Changes to a nanobody against a Cytophagia methyltransferase

The target was a methyltransferase from Cytophagia: MALKIISTSDGSHSIYNDEIHETYHSVHGSINESNHVYINSGLKYFLDQEKKKKVAVLEIGFGTGLNFLLLNNYINKTEQKVYYYTIEPYPLPEEILKKLNHVSILGNKTKDIFKTIHKSEEKNIRIGENIIFKKSRVCLEEISLEKNSFDIIFFDAFAPSKQPDIWSLQNLSKVYGSMKKNGVLVTYCSSSKFKKSLTDIGYDIEVLSGPIGKKEMVRATKR

The starting nanobody, numbered sequentially along its chain, was: QVQLQESGGGLVQAGGSLRLSCAASGNLDDFDVVGWYRQAPGKERELVASIWFPGWTDYADSVKGRFTISRDNAKNTVYLQMNSLKPEDTAVYYCAAQSEGSDNVDFKDLSSVSYWGQGTQVTVSS

All structures and effects on binding were computed, and none was tested by experiment.

The first variant put isoleucine in place of the nanobody's Thr57, in CDR2, and glutamine in place of Glu100, in CDR3. Predicted affinity was lower, so the starting design remained the incumbent. Thr57 had rested against target Glu146, whereas isoleucine only grazed target Lys134. Glu100 had formed salt bridges with target Lys54 and Lys81, while neutral glutamine merely lay against Lys54. Losing that attraction may have mattered, but the two changes were not separated.

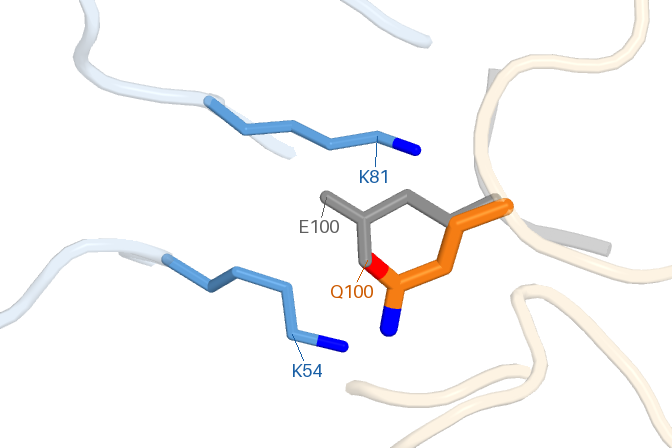
Glutamine in place of Glu100 near target Lys54 and Lys81, with the old side chain gray, the new one orange and target residues blue. Dashes in these pictures mark polar contacts in a single prediction; the text follows the consensus of the predictions, so the two can differ.

Threonine in place of Asp32, in CDR1, was predicted to boost binding, and this variant became the incumbent. Aspartate had hydrogen-bonded to target Tyr83, formed a salt bridge with target Arg126 and touched target Ile132. Threonine simply packed against Tyr83. A small, uncharged side chain with a methyl group may have suited that aromatic ring better, since removing water from a carboxylate can cost more than a salt bridge repays.

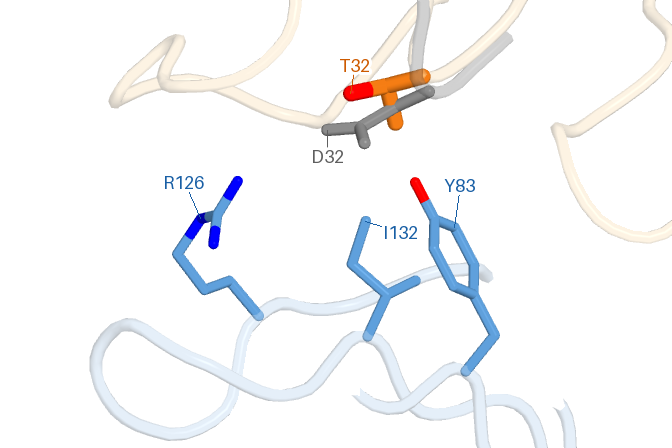
Threonine in place of Asp32, with target Tyr83, Arg126 and Ile132.

With valine in place of Phe53, in CDR2, predicted affinity was much lower, and the incumbent stayed. Phenylalanine had lain against both Lys54 and Tyr83 of the target, but valine reached only Tyr83. A lysine's long hydrocarbon stem offers a good surface for a ring, and valine was probably too short to cover it.

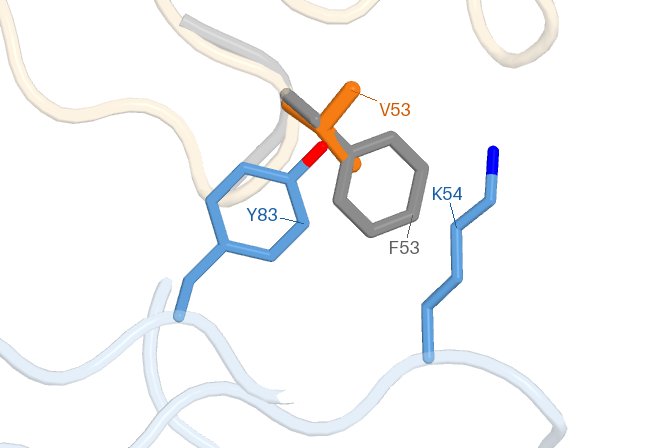
Valine in place of Phe53, with target Lys54 and Tyr83.

Tyrosine in place of Trp52 and leucine in place of Phe53, both in CDR2, were together predicted to diminish binding sharply and were dropped. Tryptophan had spanned target Asn124 and Ile132. The smaller tyrosine touched and hydrogen-bonded to Asn124 but lost Ile132, which binder Thr32 now contacted. Leucine kept target Tyr83 and lost target Lys54. Either loss of packing could have contributed.

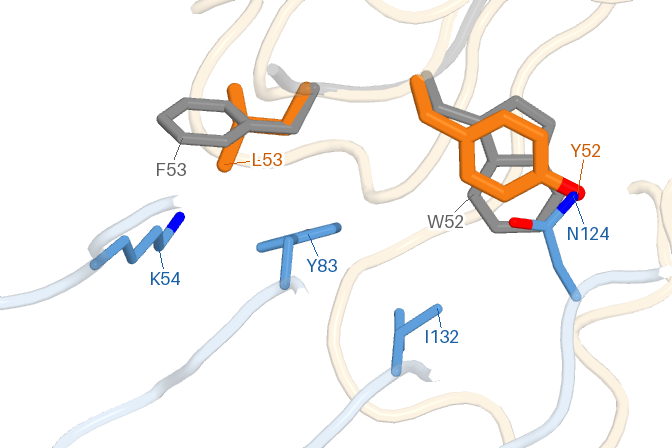
Tyrosine in place of Trp52 and leucine in place of Phe53, with target Lys54, Tyr83, Asn124 and Ile132.

Asparagine in place of Ser102, in CDR3, gave lower predicted affinity than the incumbent, so serine stayed. Both residues made a backbone hydrogen bond with target Arg126, and binder Trp56 gained contact with target Tyr84. These contacts did not explain the decline.

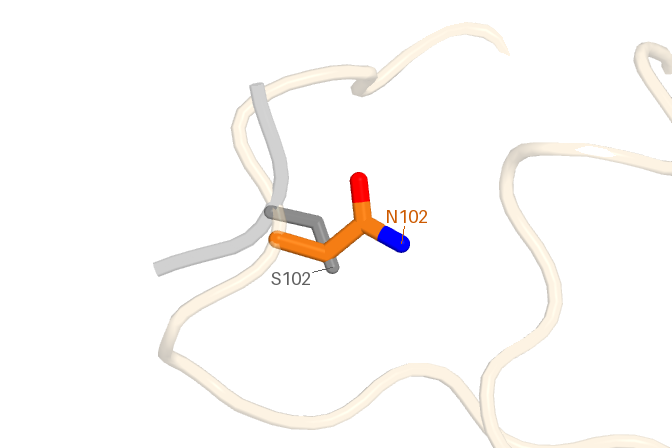
Asparagine in place of Ser102, with no target residue near enough to be drawn.

The next variant had tryptophan in place of Phe53 and, in CDR3, phenylalanine in place of Val105. Its predicted affinity was far lower, and neither change was kept. In the incumbent, Phe53 met target Lys54 and Tyr83, while Val105 sat against target Ile125 and Arg126. The variant could not be placed reliably on the target, so crowding by the larger rings was only a possible explanation.

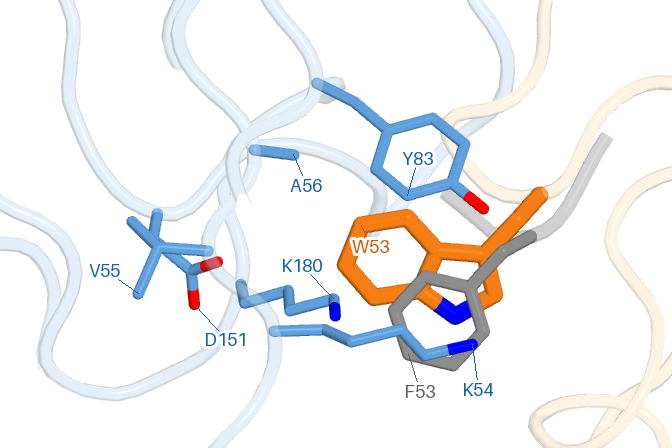
Tryptophan in place of Phe53, with target Lys54, Val55, Ala56, Tyr83, Asp151 and Lys180.

Glycine in place of Trp52 with tryptophan in place of Asp58, also in CDR2, was predicted to diminish binding greatly, leaving the incumbent unchanged. Neither new residue held a stable contact with the target. Gone were the packing of Trp52 against target Asn124 and Ile132, the hydrogen bond from Asp58 to Asn124, and its salt bridge with target Lys134. Binder Trp56 also lost its hydrogen bond to Asn124. New contacts elsewhere apparently could not replace this network.

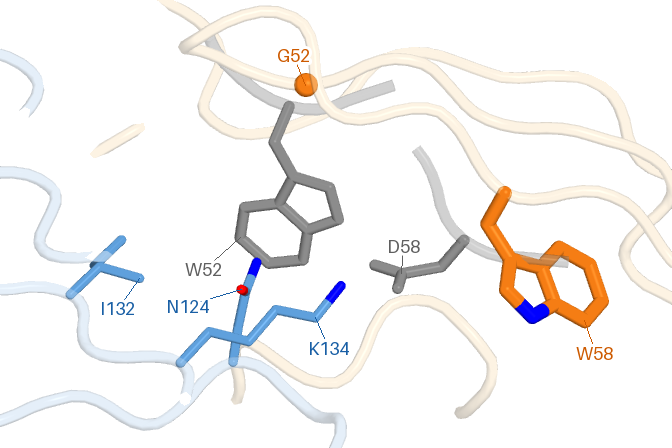
Glycine in place of Trp52 and tryptophan in place of Asp58, with target Asn124, Ile132 and Lys134.

Glycine in place of Pro54, in CDR2, came with aspartate in place of Glu100. Predicted affinity was higher, and both joined Thr32 in the incumbent. Proline had packed against target Ala56 and Tyr83 and made a backbone hydrogen bond with target Ser149, all of which glycine only skimmed. Aspartate preserved the packing and salt bridge with target Lys54. Elsewhere, binder Phe31 gained a backbone hydrogen bond with Lys54, binder Thr32 a hydrogen bond to Tyr83, and binder Ile51 a contact with target Glu146. A more flexible backbone or a shorter acid may have let the loops settle differently, but neither was tested alone.

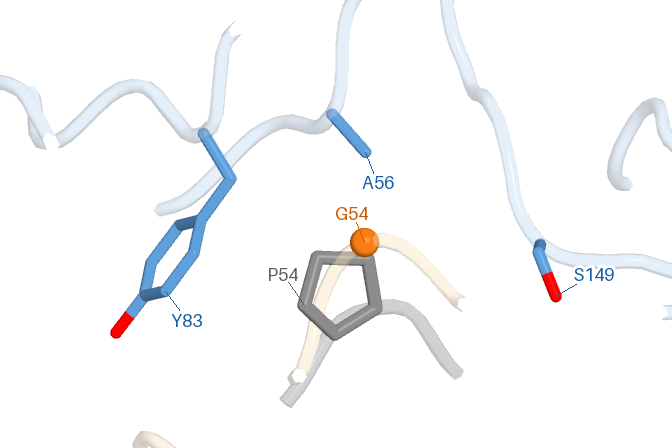
Glycine in place of Pro54, with target Ala56, Tyr83 and Ser149.

With tyrosine in place of Asp58 and asparagine in place of Asp100, predicted affinity was much lower, and both aspartates were retained. Asp58 had engaged target Asn124 and Lys134, and Asp100 had paired with target Lys54. No dependable bound arrangement emerged for the variant. Neither replacement could form a salt bridge, which suggested that at least one of these acids mattered.

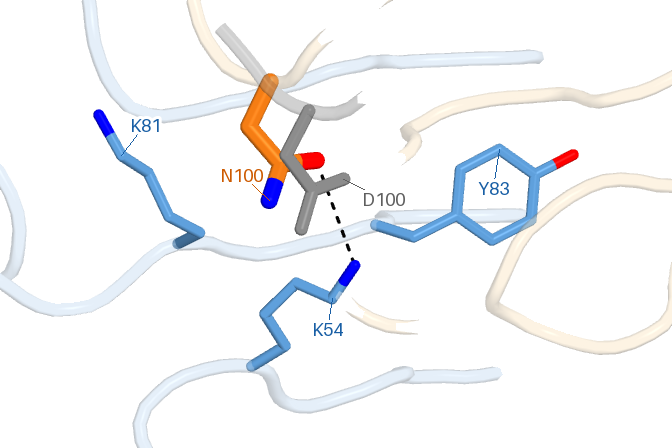
Asparagine in place of Asp100, with target Lys54, Lys81 and Tyr83.

Valine in place of Phe53 and alanine in place of Gly54 were predicted to diminish binding substantially and were set aside. Alanine packed against target Tyr83, which glycine had hardly reached. Valine also met Tyr83 but gave up target Lys54 and Val55, both covered by the incumbent's phenylalanine. Hydrogen bonds from binder Phe31, Thr32 and framework Arg71 disappeared too. Given its earlier result alone, valine could have accounted for the drop.

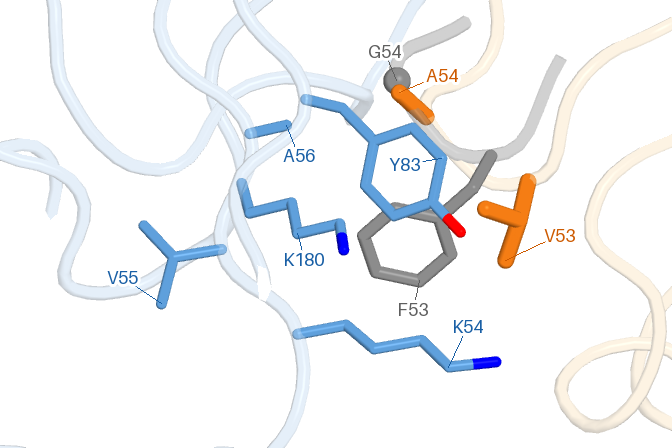
Valine in place of Phe53 and alanine in place of Gly54, with target Lys54, Val55, Ala56, Tyr83 and Lys180.

Leucine in place of Phe53 with methionine in place of Val105 gave far lower predicted affinity, so the incumbent held. Methionine kept valine's contacts with target Ile125, Arg126 and Ile132 and added target Asn124. Leucine touched target Lys54 and Tyr83 but missed Val55, while binder Phe31 and Thr32 lost their hold on Lys54 and Tyr83, respectively. The flat ring may have helped seat CDR1, although methionine's share in the outcome was unknown.

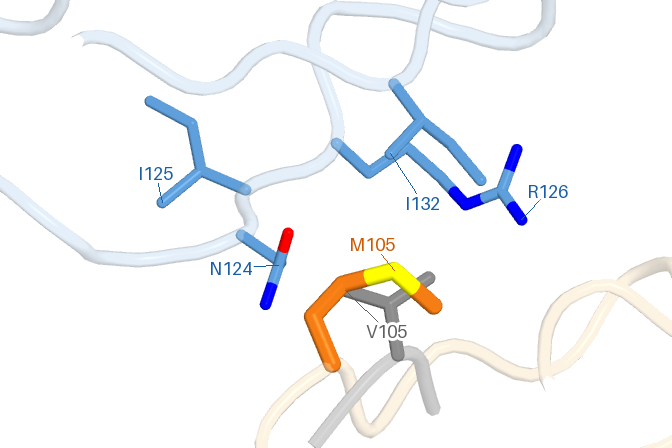
Methionine in place of Val105, with target Asn124, Ile125, Arg126 and Ile132.

Glutamate in place of Asp103, in CDR3, left predicted affinity essentially unchanged, and the incumbent stayed. Both acids only brushed target Arg126, so lengthening this peripheral side chain while keeping its charge seemed to matter little. Binder Phe31 lost its backbone hydrogen bond with target Lys54 without evident cost.

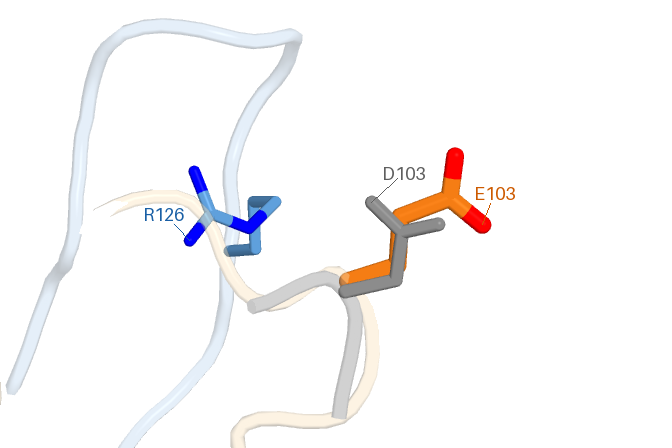
Glutamate in place of Asp103, with target Arg126.

Glutamate in place of Asp103 together with isoleucine in place of Val105 was predicted to boost binding, and both entered the incumbent. Glutamate again scarcely reached target Arg126, and isoleucine met the same target residues as valine: Ile125, Arg126 and Ile132. Because glutamate alone had made no clear difference, isoleucine was the likelier source of the gain. It kept valine's branching near the backbone and added a carbon, perhaps filling the patch more snugly.

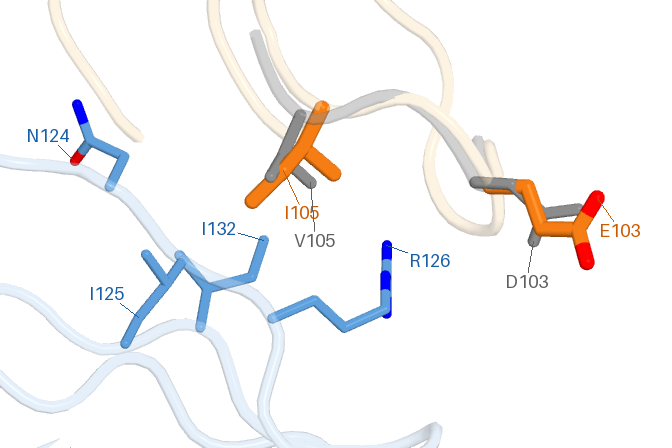
Isoleucine in place of Val105 and glutamate in place of Asp103, with target Asn124, Ile125, Arg126 and Ile132.

In CDR2, asparagine in place of Ile51 and histidine in place of Trp52 gave much lower predicted affinity and were not kept. Asparagine traded packing against target Glu146 for a hydrogen bond, and binder Gly55 gained a bond to the Glu146 backbone. Histidine hydrogen-bonded to target Asn124 but lacked tryptophan's packing there and on target Ile132. Binder Phe53 and Trp56 also lost contacts. The new polar bonds apparently did not repay the lost nonpolar coverage.

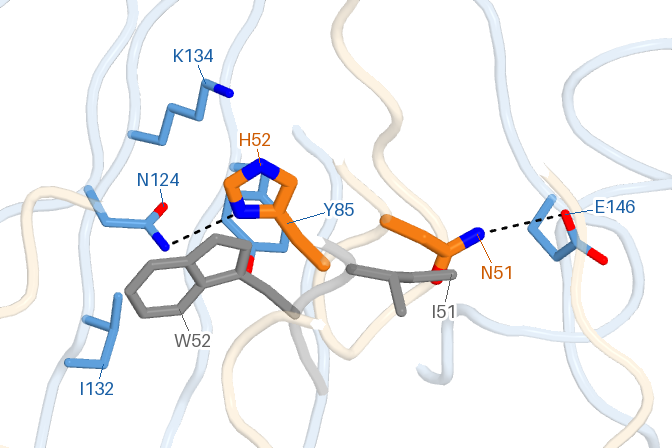
Histidine in place of Trp52 and asparagine in place of Ile51, with target Tyr85, Asn124, Ile132, Lys134 and Glu146.

Histidine in place of Phe53 was predicted to diminish binding, and phenylalanine stayed. Histidine retained target Lys54 and Tyr83 but lost Val55. Binder Phe31 lost its bond with Lys54, and binder Trp56 its contact with target Phe150. The penalty was milder than valine's had been in an earlier incumbent, suggesting that a smaller, more polar ring could do part of phenylalanine's job.

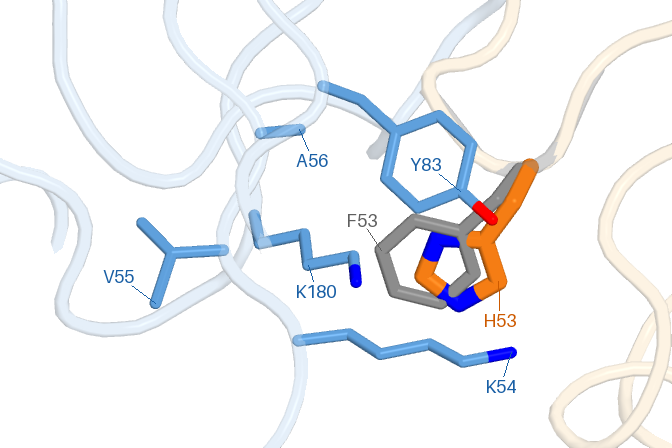
Histidine in place of Phe53, with target Lys54, Val55, Ala56, Tyr83 and Lys180.

With serine in place of Phe53 and asparagine in place of Ile105, predicted affinity was far lower, and the incumbent remained. Phe53 had covered target Lys54, Val55 and Tyr83, and Ile105 had covered target Ile125, Arg126 and Ile132. The variant's position was too uncertain to assign contacts, plausibly because both hydrophobic anchors had become polar.

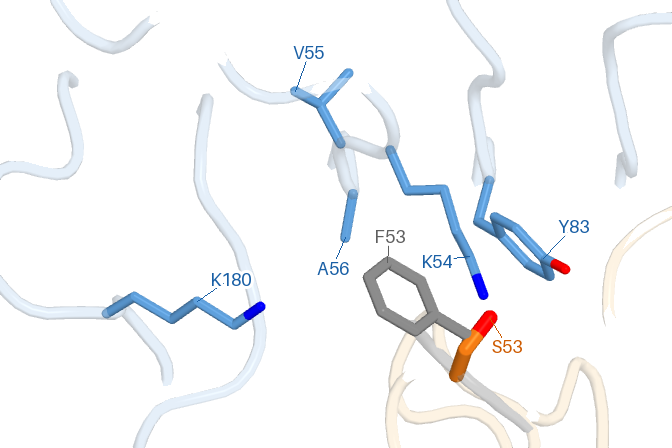
Serine in place of Phe53, with the variant overlaid on the earlier design's pose beside target Lys54, Val55, Ala56, Tyr83 and Lys180.

Glutamate in place of Asp30, in CDR1, and leucine in place of Phe53 were predicted to diminish binding sharply and were discarded. Either acid at position 30 only grazed target Lys54. Leucine again missed target Val55, and binder Phe31 and Thr32 lost their contacts with target Lys54 and Tyr83. Binder Trp56 gained target Ile132, and binder Asp100 a salt bridge with target Lys81, without offsetting the drop. The recurring pattern implicated leucine, though it was never tested alone.

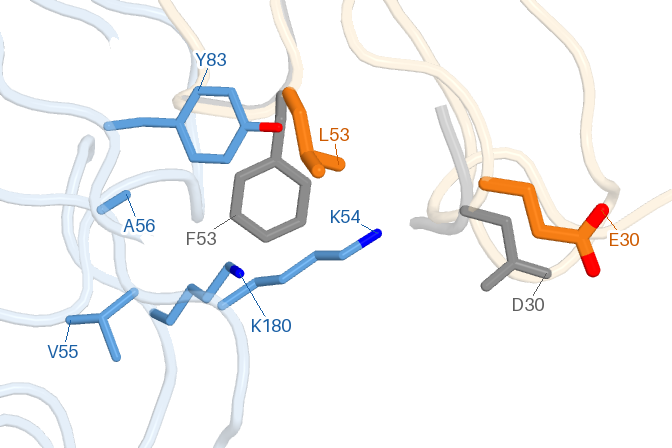
Leucine in place of Phe53 and glutamate in place of Asp30, with target Lys54, Val55, Ala56, Tyr83 and Lys180.

The best design carried Thr32, Gly54, Asp100, Glu103 and Ile105, and its predicted affinity was much higher than the starting design's, with a confidently modeled interface. Its sequence was: QVQLQESGGGLVQAGGSLRLSCAASGNLDDFTVVGWYRQAPGKERELVASIWFGGWTDYADSVKGRFTISRDNAKNTVYLQMNSLKPEDTAVYYCAAQSDGSENIDFKDLSSVSYWGQGTQVTVSS

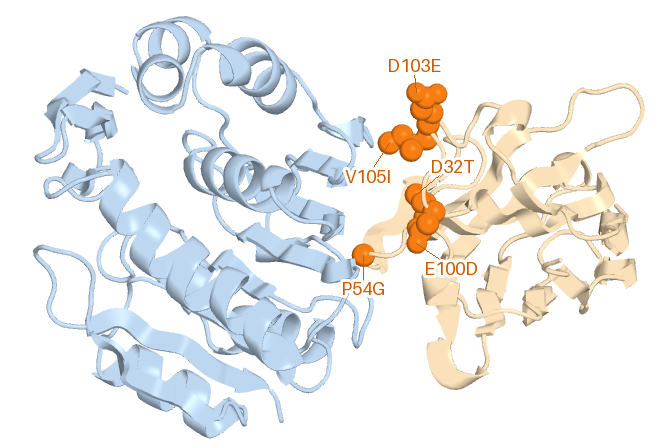
The final complex, with the target pale blue, the binder pale orange and side chains that differ from the start as orange spheres.

Against this target, the predictions favored an aromatic CDR2 laid across the target's strands. Binder Trp52 covered target Asn124 and Ile132, and binder Phe53 covered target Lys54, Val55 and Tyr83. Binder Trp56, though never varied, lay against target Tyr83, Tyr84, Tyr85, Lys134 and Phe150. Around that core, they favored small, neutral threonine at binder position 32, hydrophobic isoleucine at 105, and acids at 58 and 100 facing target Lys134 and Lys54, with glycine at 54 accompanying aspartate at 100.

The predictions argued most consistently against replacing binder Phe53, since every variant that did so had lower predicted affinity. Paired changes also counseled against shrinking Trp52, neutralizing the acids that faced the target's lysines, or exchanging hydrophobic packing for polar side chains, even when these formed new hydrogen bonds.